# A nanobody against a Sulfobacillus thioredoxin-like protein

The target is a thioredoxin-like fold domain-containing protein from Sulfobacillus.

Target sequence: MAFLSDRDRQTLAEMFRDLKFPVHLELFINPDQEWSQHAQGILSEVVGLMPDLLHLETYHLEKNRLLAALYGVTAVPCIILRDKNEDDSGIRIIGIPAGYEFAVLVEDILDVSTGRNRLREKSLHYIRNLERDITMQVFVTPT

Starting nanobody, numbered sequentially along the chain: QVQLVESGGGLVQPGRSLRLSCAASGYLRRLYETAWYRQAPGKQRELVASISYRGSTDYADSVKGRFTISRDNGKNTVYLQMNSLKPEDTAVYYCNVPLLGYWGQGTQVTVSS

Modelled complex:
Amino acid sequence: MAFLSDRDRQTLAEMFRDLKFPVHLELFINPDQEWSQHAQGILSEVVGLMPDLLHLETYHLEKNRLLAALYGVTAVPCIILRDKNEDDSGIRIIGIPAGYEFAVLVEDILDVSTGRNRLREKSLHYIRNLERDITMQVFVTPT
Amino acid sequence: QVQLVESGGGLVQPGRSLRLSCAASGYLRRLYETAWYRQAPGKQRELVASISYRGSTDYADSVKGRFTISRDNGKNTVYLQMNSLKPEDTAVYYCNVPLLGYWGQGTQVTVSS
Repeated sequence: MAFLSDRDRQTLAEMFRDLKFPVHLELFINPDQEWSQHAQGILSEVVGLMPDLLHLETYHLEKNRLLAALYGVTAVPCIILRDKNEDDSGIRIIGIPAGYEFAVLVEDILDVSTGRNRLREKSLHYIRNLERDITMQVFVTPT
Repeated sequence: QVQLVESGGGLVQPGRSLRLSCAASGYLRRLYETAWYRQAPGKQRELVASISYRGSTDYADSVKGRFTISRDNGKNTVYLQMNSLKPEDTAVYYCNVPLLGYWGQGTQVTVSS
């Protein structure tokens, strides 16, 4: 039941040697939703490649409505990235970061860890993993 | 969202050279492991060359010494320099980023007298 192949793990490990500062991933889920479980599985494997710098916290949306409101979370699964100071990066990844949207997760982790001055645009990403159940939306915003 | 765009294909005579480019657009701000594949009519797609995130290269035996994969870190672009082209190199060439499952649409290379 591994979500990352051995090749994917090796490639990510090479890229994650560029991590500099801690990144805190906050995942909001509905625990009864298969897509939430899937997103949690992918994130657990990704953070496990560099546990000293990548930290995952998982929140049930219904039990954490105040925190979700603070982050503007209205759909799940939703990933929030916080930097070394635990400040909100402004990044939201909604859906399962798989397939071609996996780049969104990887790029954002590395950017937050190394500093936002390299980013011209931050965006809310709706991730299409199963076309029939997700509306794809891509937003591009300045940081 | 993210597109890989191959360019540089064309019709050339045997023994000549071409340079293919693979450029990424969209959210990719980093040079991922990238591979070139080719597919000739009626054949299965085959790996031609790859370059890792750290710059290590690998080649199919049929192209070693003739083809060179490289990257331009400043342009987020991967190149395939193809020297001493043979008719057997005729194919559609695709770039691919394995980690992300991205494929380009391909560029035709035809080596004919």

All structures and binding effects here are computed predictions, not measurements.

## CDR2 and CDR1 along the target helices

Round 1 changes binder Tyr53 to Phe, in CDR2, and the result is a far poorer predicted binder. The tyrosine rests against target Glu14, Met15 and Asp18 and hydrogen-bonds to Asp18. Phenylalanine keeps the ring but lacks the hydroxyl, and the nanobody can no longer be placed reliably, which suggests that this hydrogen bond matters.

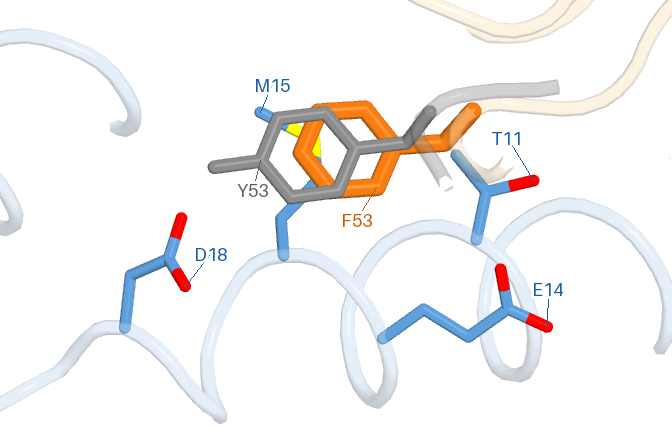
Binder Tyr53 (old side chain, gray) to Phe (new, orange), with target Thr11, Glu14, Met15 and Asp18 in blue. Throughout, dashed lines are the polar contacts of just the one model drawn; the description keeps to bonds found in a majority of the models.

In round 2, binder Arg29 to Gly in CDR1 is predicted to bind much worse. Arg29 hydrogen-bonds through its backbone to target Glu107. Glycine could in principle do the same, yet no convincing complex emerges. Perhaps it loosens the loop, or the acidic surface nearby needs the positive charge.

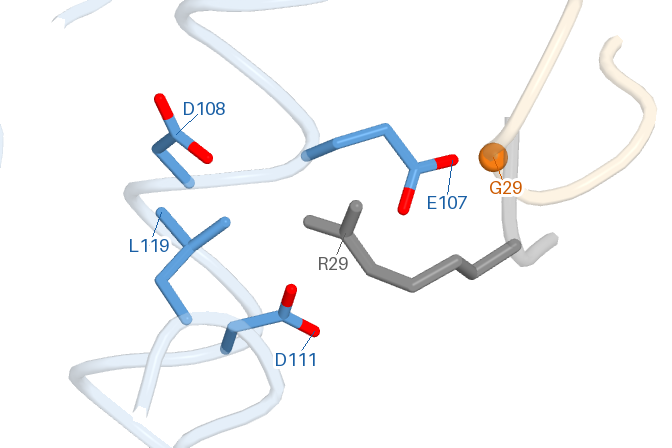
Binder Arg29 to Gly, with target Glu107, Asp108 and Asp111.

Round 3 takes the neighboring Leu28 to Lys, which the calculation strongly disfavors. The leucine only grazes target Ala103 and Glu107, so its contacts hardly explain why the lysine variant has no dependable binding mode.

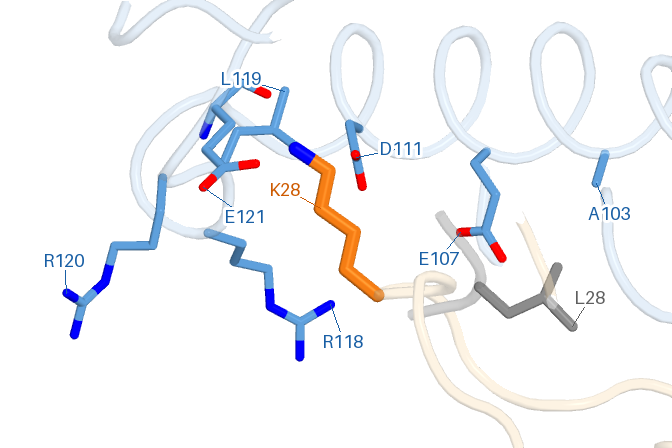
Binder Leu28 to Lys, overlaid on the parent's pose, with target Ala103, Glu107 and Arg120.

## Leucines of CDR3 and CDR1

Binder Leu99 to Ile, in round 4, is predicted to bind far more weakly. This CDR3 leucine nestles among target Asp8, Thr11, Leu12 and Phe102, where helices meet. Isoleucine is similarly hydrophobic but branches closer to the backbone, and the docking becomes uncertain, so the site probably selects for shape.

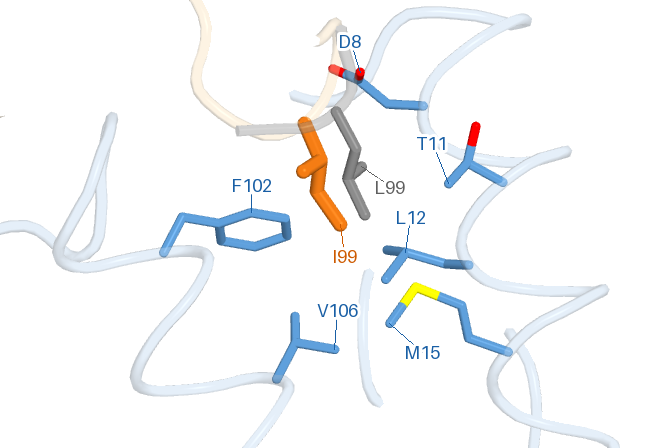
Binder Leu99 to Ile, with target Asp8, Thr11, Leu12 and Phe102.

Round 5 tries binder Leu99 to Ser, and it underperforms badly in silico. Again the model finds no reliable placement. A short, polar serine presumably leaves empty the space that leucine fills beside target Leu12 and Phe102.

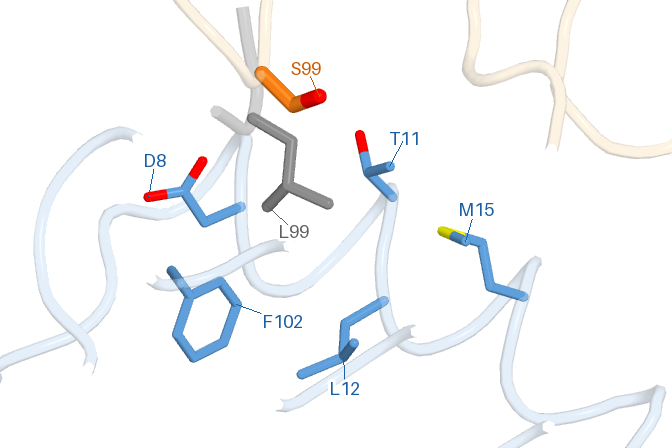
Binder Leu99 to Ser, with target Thr11, Leu12 and Phe102.

Back in CDR1, round 6 changes Leu28 to Glu and gives a much poorer predicted binder. The complex is ill defined. Repulsion from target Glu107 may contribute, but lysine fares badly too, so a likelier reading is that this position dislikes charge of either sign.

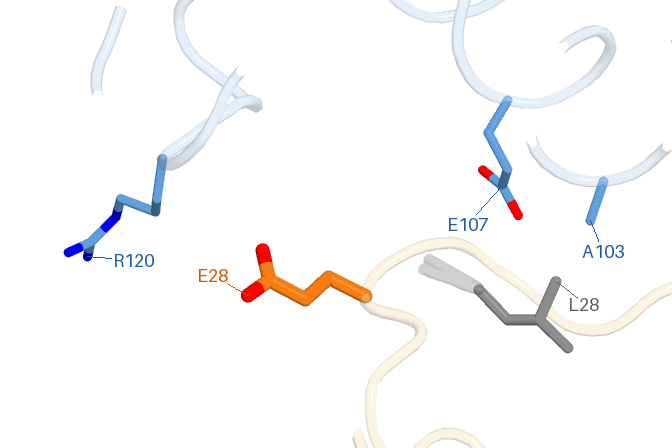
Binder Leu28 to Glu, overlaid on the parent's pose, with target Ala103, Glu107 and Arg120.

With Leu28 to Phe in round 7, the nanobody is predicted to bind worse, though less drastically than with a charge there. The ring reaches target Tyr100 and Ala103, making more contact than leucine to no benefit. Leucine may mainly support the shape of its own loop. The starting design remains the parent sequence.

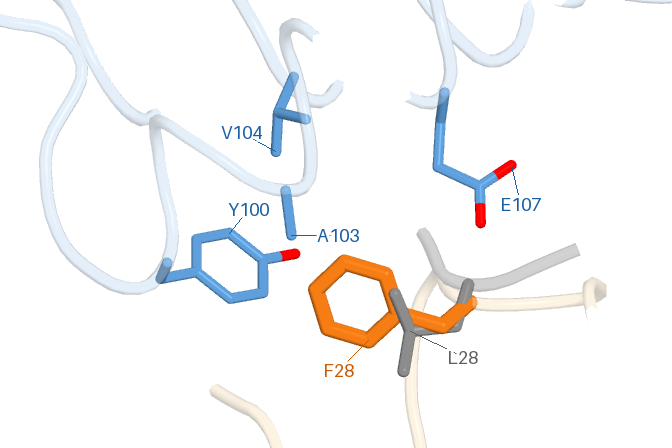
Binder Leu28 to Phe, with target Tyr100, Ala103 and Val104.

## Tyrosines across the binding loops

Round 8 changes binder Tyr102 to Leu in CDR3; the variant is predicted to bind better and becomes the parent sequence. The tyrosine lies against target Tyr100 and hydrogen-bonds to its backbone, whereas leucine keeps only the packing. Elsewhere, binder Arg29 gains a salt bridge to target Glu107, and binder Arg54 stops leaning on target Glu14. The hydrogen bond seems dispensable, with a nonpolar partner sufficient for the target's ring.

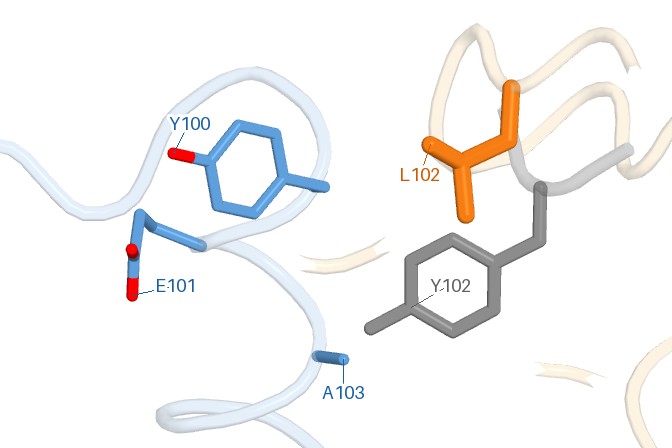
Binder Tyr102 to Leu, with target Tyr100, Glu101 and Ala103.

In round 9, binder Tyr53 to Trp is heavily disfavored by the calculation. No trustworthy arrangement replaces the tyrosine's fit along target Glu14, Met15 and Asp18. Tryptophan can donate a hydrogen bond, but its bulkier ring probably cannot present that donor to Asp18 as tyrosine does.

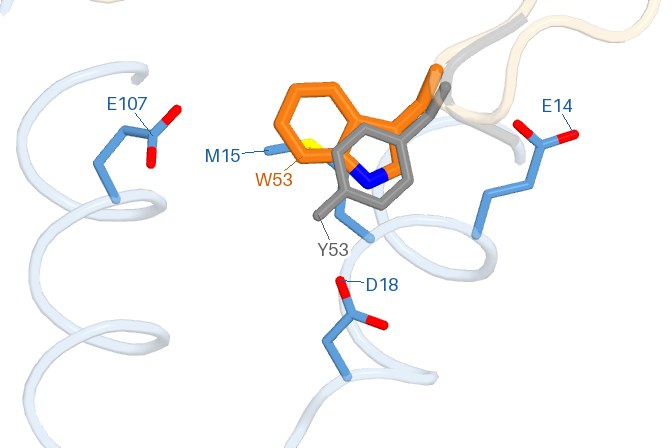
Binder Tyr53 to Trp, with target Glu14, Met15 and Asp18.

Binder Tyr32 to Phe, the CDR1 change of round 10, outperforms the parent sequence in silico and is carried forward. The ring gives up its hydrogen bond to target Glu107, stays against Met15 and Glu107, and adds contact with Ala103. This partly nonpolar patch may suit a plain ring better. The gain comes despite apparent costs: binder Arg29 loses its Glu107 salt bridge and nears target Arg120, while target Glu14 loses contact with binder Tyr53 and sits close to the like-charged binder Glu33.

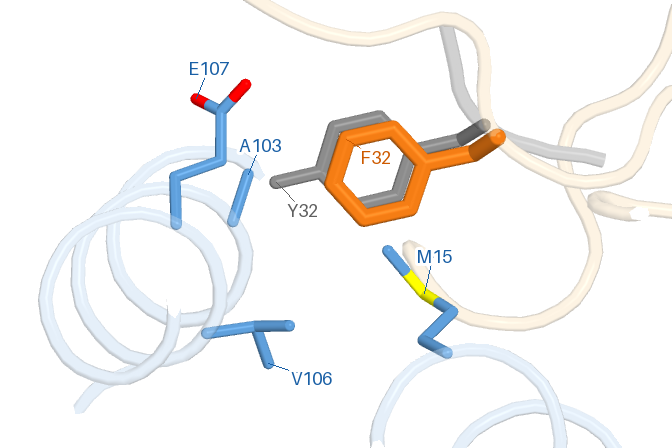
Binder Tyr32 to Phe, with target Met15, Ala103, Val106 and Glu107.

## The target helix from Phe102 to Asp111

Round 11 changes binder Arg30 to His in CDR1, and predicted binding is far weaker. Both residues touch target Glu107 and Leu110 and make a backbone hydrogen bond to Glu107. Arginine's salt bridge with target Asp111, however, becomes an ordinary hydrogen bond with the shorter, mostly neutral histidine. The charge pair appears valuable even with target Arg116 nearby.

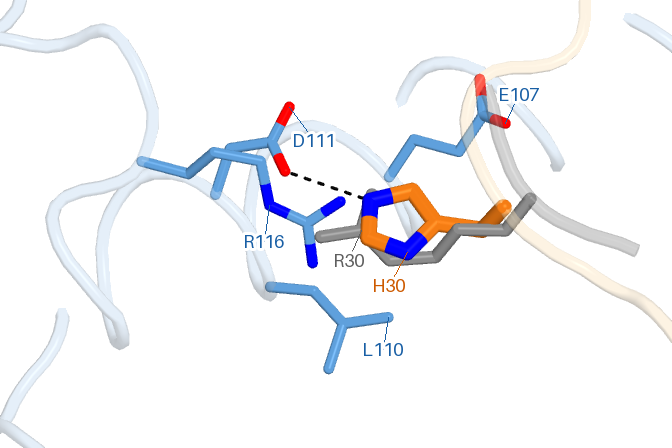
Binder Arg30 to His, with target Glu107, Leu110, Asp111 and Arg116.

In round 12, binder Leu100 to Phe in CDR3 yields a poorer predicted binder. The ring keeps leucine's contacts with target Phe102 and Ala103 and extends to Val106. Binder Arg29 even regains its salt bridge, and binder Leu99 reaches target Met15. But binder Phe32 loses touch with Ala103, hinting that the larger residue crowds a shared surface.

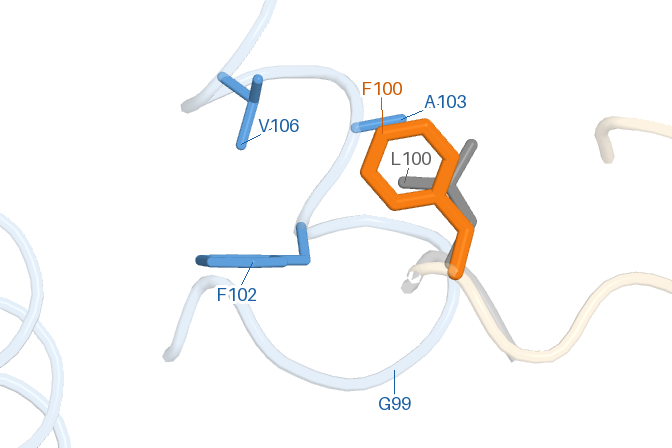
Binder Leu100 to Phe, with target Phe102, Ala103 and Val106.

## The target helix from Arg7 to Asp18

Round 13, binder Tyr53 to Gly, is predicted to bind much worse. Removing the side chain removes both the cover over target Met15 and the hydrogen bond to Asp18, which plausibly explains why the nanobody finds no settled position.

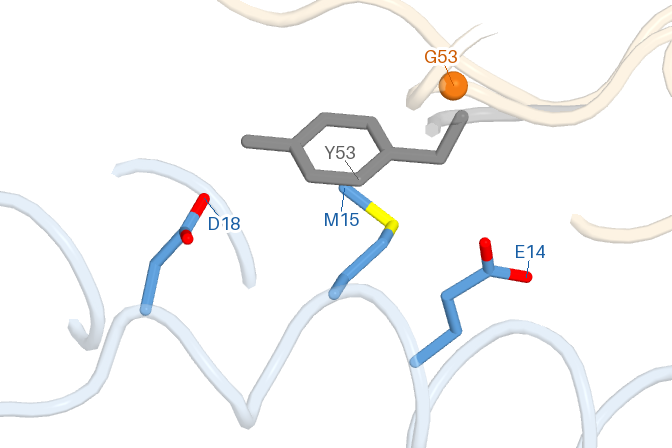
Binder Tyr53 to Gly, with target Glu14, Met15 and Asp18.

Binder Tyr53 to Met follows in round 14 and underperforms by a wide margin in silico. Methionine offers hydrophobic bulk but no donor for target Asp18, and its placement is equally doubtful. Every replacement here points toward a need for a hydroxyl held at tyrosine's reach.

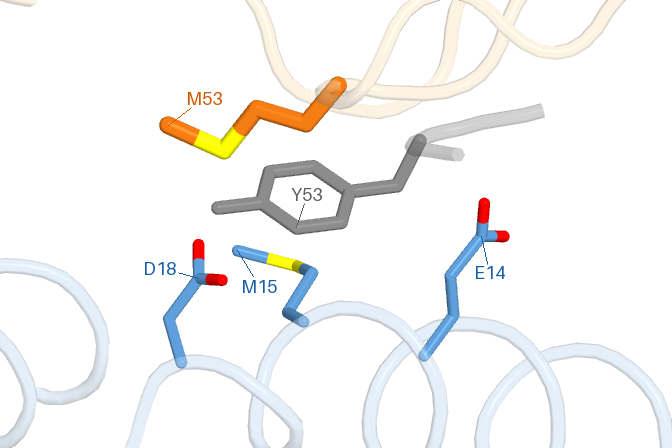
Binder Tyr53 to Met, with target Glu14, Met15 and Asp18.

Round 15 changes binder Pro98 to Gln in CDR3, and the calculation strongly disfavors it. Proline touches target Arg7; glutamine keeps that contact, reaches Thr11 and hydrogen-bonds to Asp8. CDR1 also gains contacts, yet binder Leu100 comes away from target Phe102. Proline's rigidity may hold the adjoining leucines in place, a role that extra polar contact would not replace.

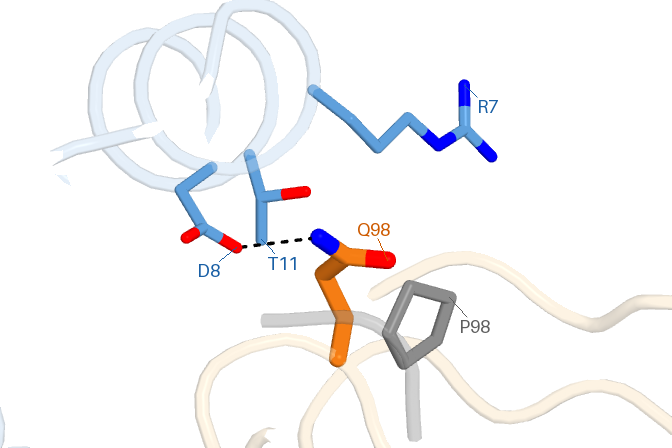
Binder Pro98 to Gln, with target Arg7, Asp8 and Thr11.

In round 16, binder Gly101 to Arg in CDR3 is predicted to bind more tightly and joins the parent sequence. Glycine has no persistent partner, whereas arginine forms a salt bridge with target Asp8. Binder Leu100 also settles against target Tyr100, with a hydrogen bond between their backbones. The new charge pair may help seat the whole loop.

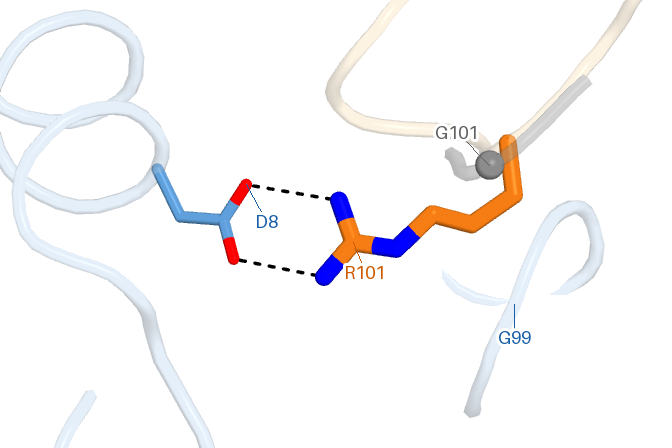
Binder Gly101 to Arg, with target Asp8 and Gly99.

## The surface from target Tyr100 to Arg116

Round 17 makes the binder Leu100 to Phe change in this new background, and it is again predicted to bind worse. Phenylalanine reaches target Val106 but forfeits the packing and backbone hydrogen bond with target Tyr100. Binder Phe32 and Pro98 also lose target Ala103 and Arg7, respectively, consistent with a ring too large for the site.

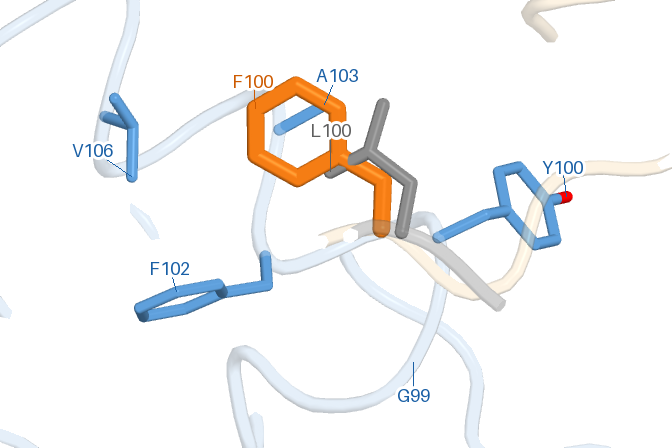
Binder Leu100 to Phe, with target Tyr100, Phe102, Ala103 and Val106.

Binder Arg30 to His, in round 18, underperforms the parent sequence in silico, though less severely than in round 11. Histidine retains contact with target Leu110 but loses arginine's hydrogen bond to the backbone of Glu107. It again trades the Asp111 salt bridge for a hydrogen bond, the likely common cause of both results.

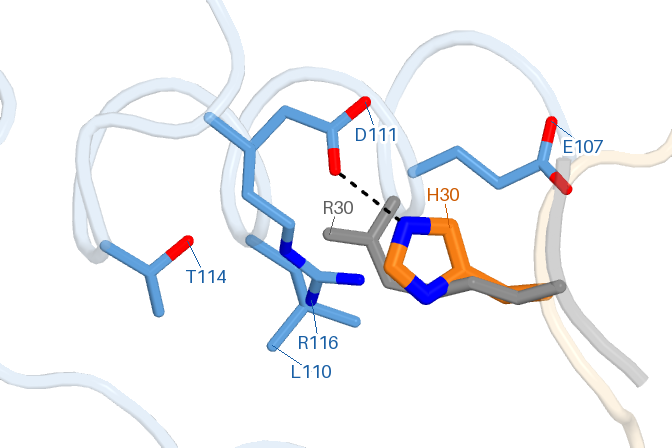
Binder Arg30 to His, with target Glu107, Leu110, Asp111 and Thr114.

## The interface as a whole

The best design comes from round 16 and carries Tyr32 to Phe, Gly101 to Arg and Tyr102 to Leu. It is a far better predicted binder than the starting nanobody, and its interface is modelled with confidence.

Final sequence: QVQLVESGGGLVQPGRSLRLSCAASGYLRRLFETAWYRQAPGKQRELVASISYRGSTDYADSVKGRFTISRDNGKNTVYLQMNSLKPEDTAVYYCNVPLLRLWGQGTQVTVSS

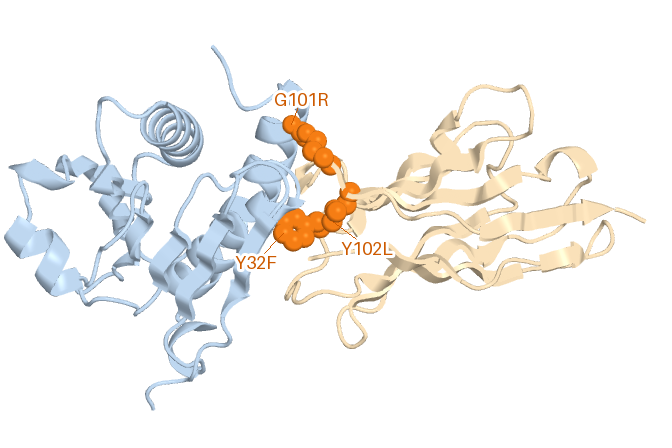
The final complex, with the target pale blue, the binder pale orange and the changed side chains as orange spheres.

The predictions favor a closely fitted nonpolar center: binder Phe32 over target Met15 and Ala103, binder Leu99 against target Leu12 and Phe102, and binder Leu100 and Leu102 beside target Tyr100, with Pro98 probably shaping CDR3.

Around that center, they favor partners for the target's acidic residues. Binder Tyr53 hydrogen-bonds to target Asp18, binder Arg30 pairs with Asp111, and binder Arg101 with Asp8. Binder Arg29 holds target Glu107 through its backbone and, in the final model, bridges to Asp108 and Asp111. Binder Glu33 and Arg54 also form salt bridges, to target Arg7 and Asp18 respectively, though no round tests them.

In the binder, the calculations argue against replacing Tyr53, Pro98 or Leu99, giving up the arginines at 29 and 30, putting a charge at 28, or enlarging 28 or 100 to phenylalanine. Added contact alone does not ensure a better prediction, especially when it displaces a neighbor from the nonpolar center.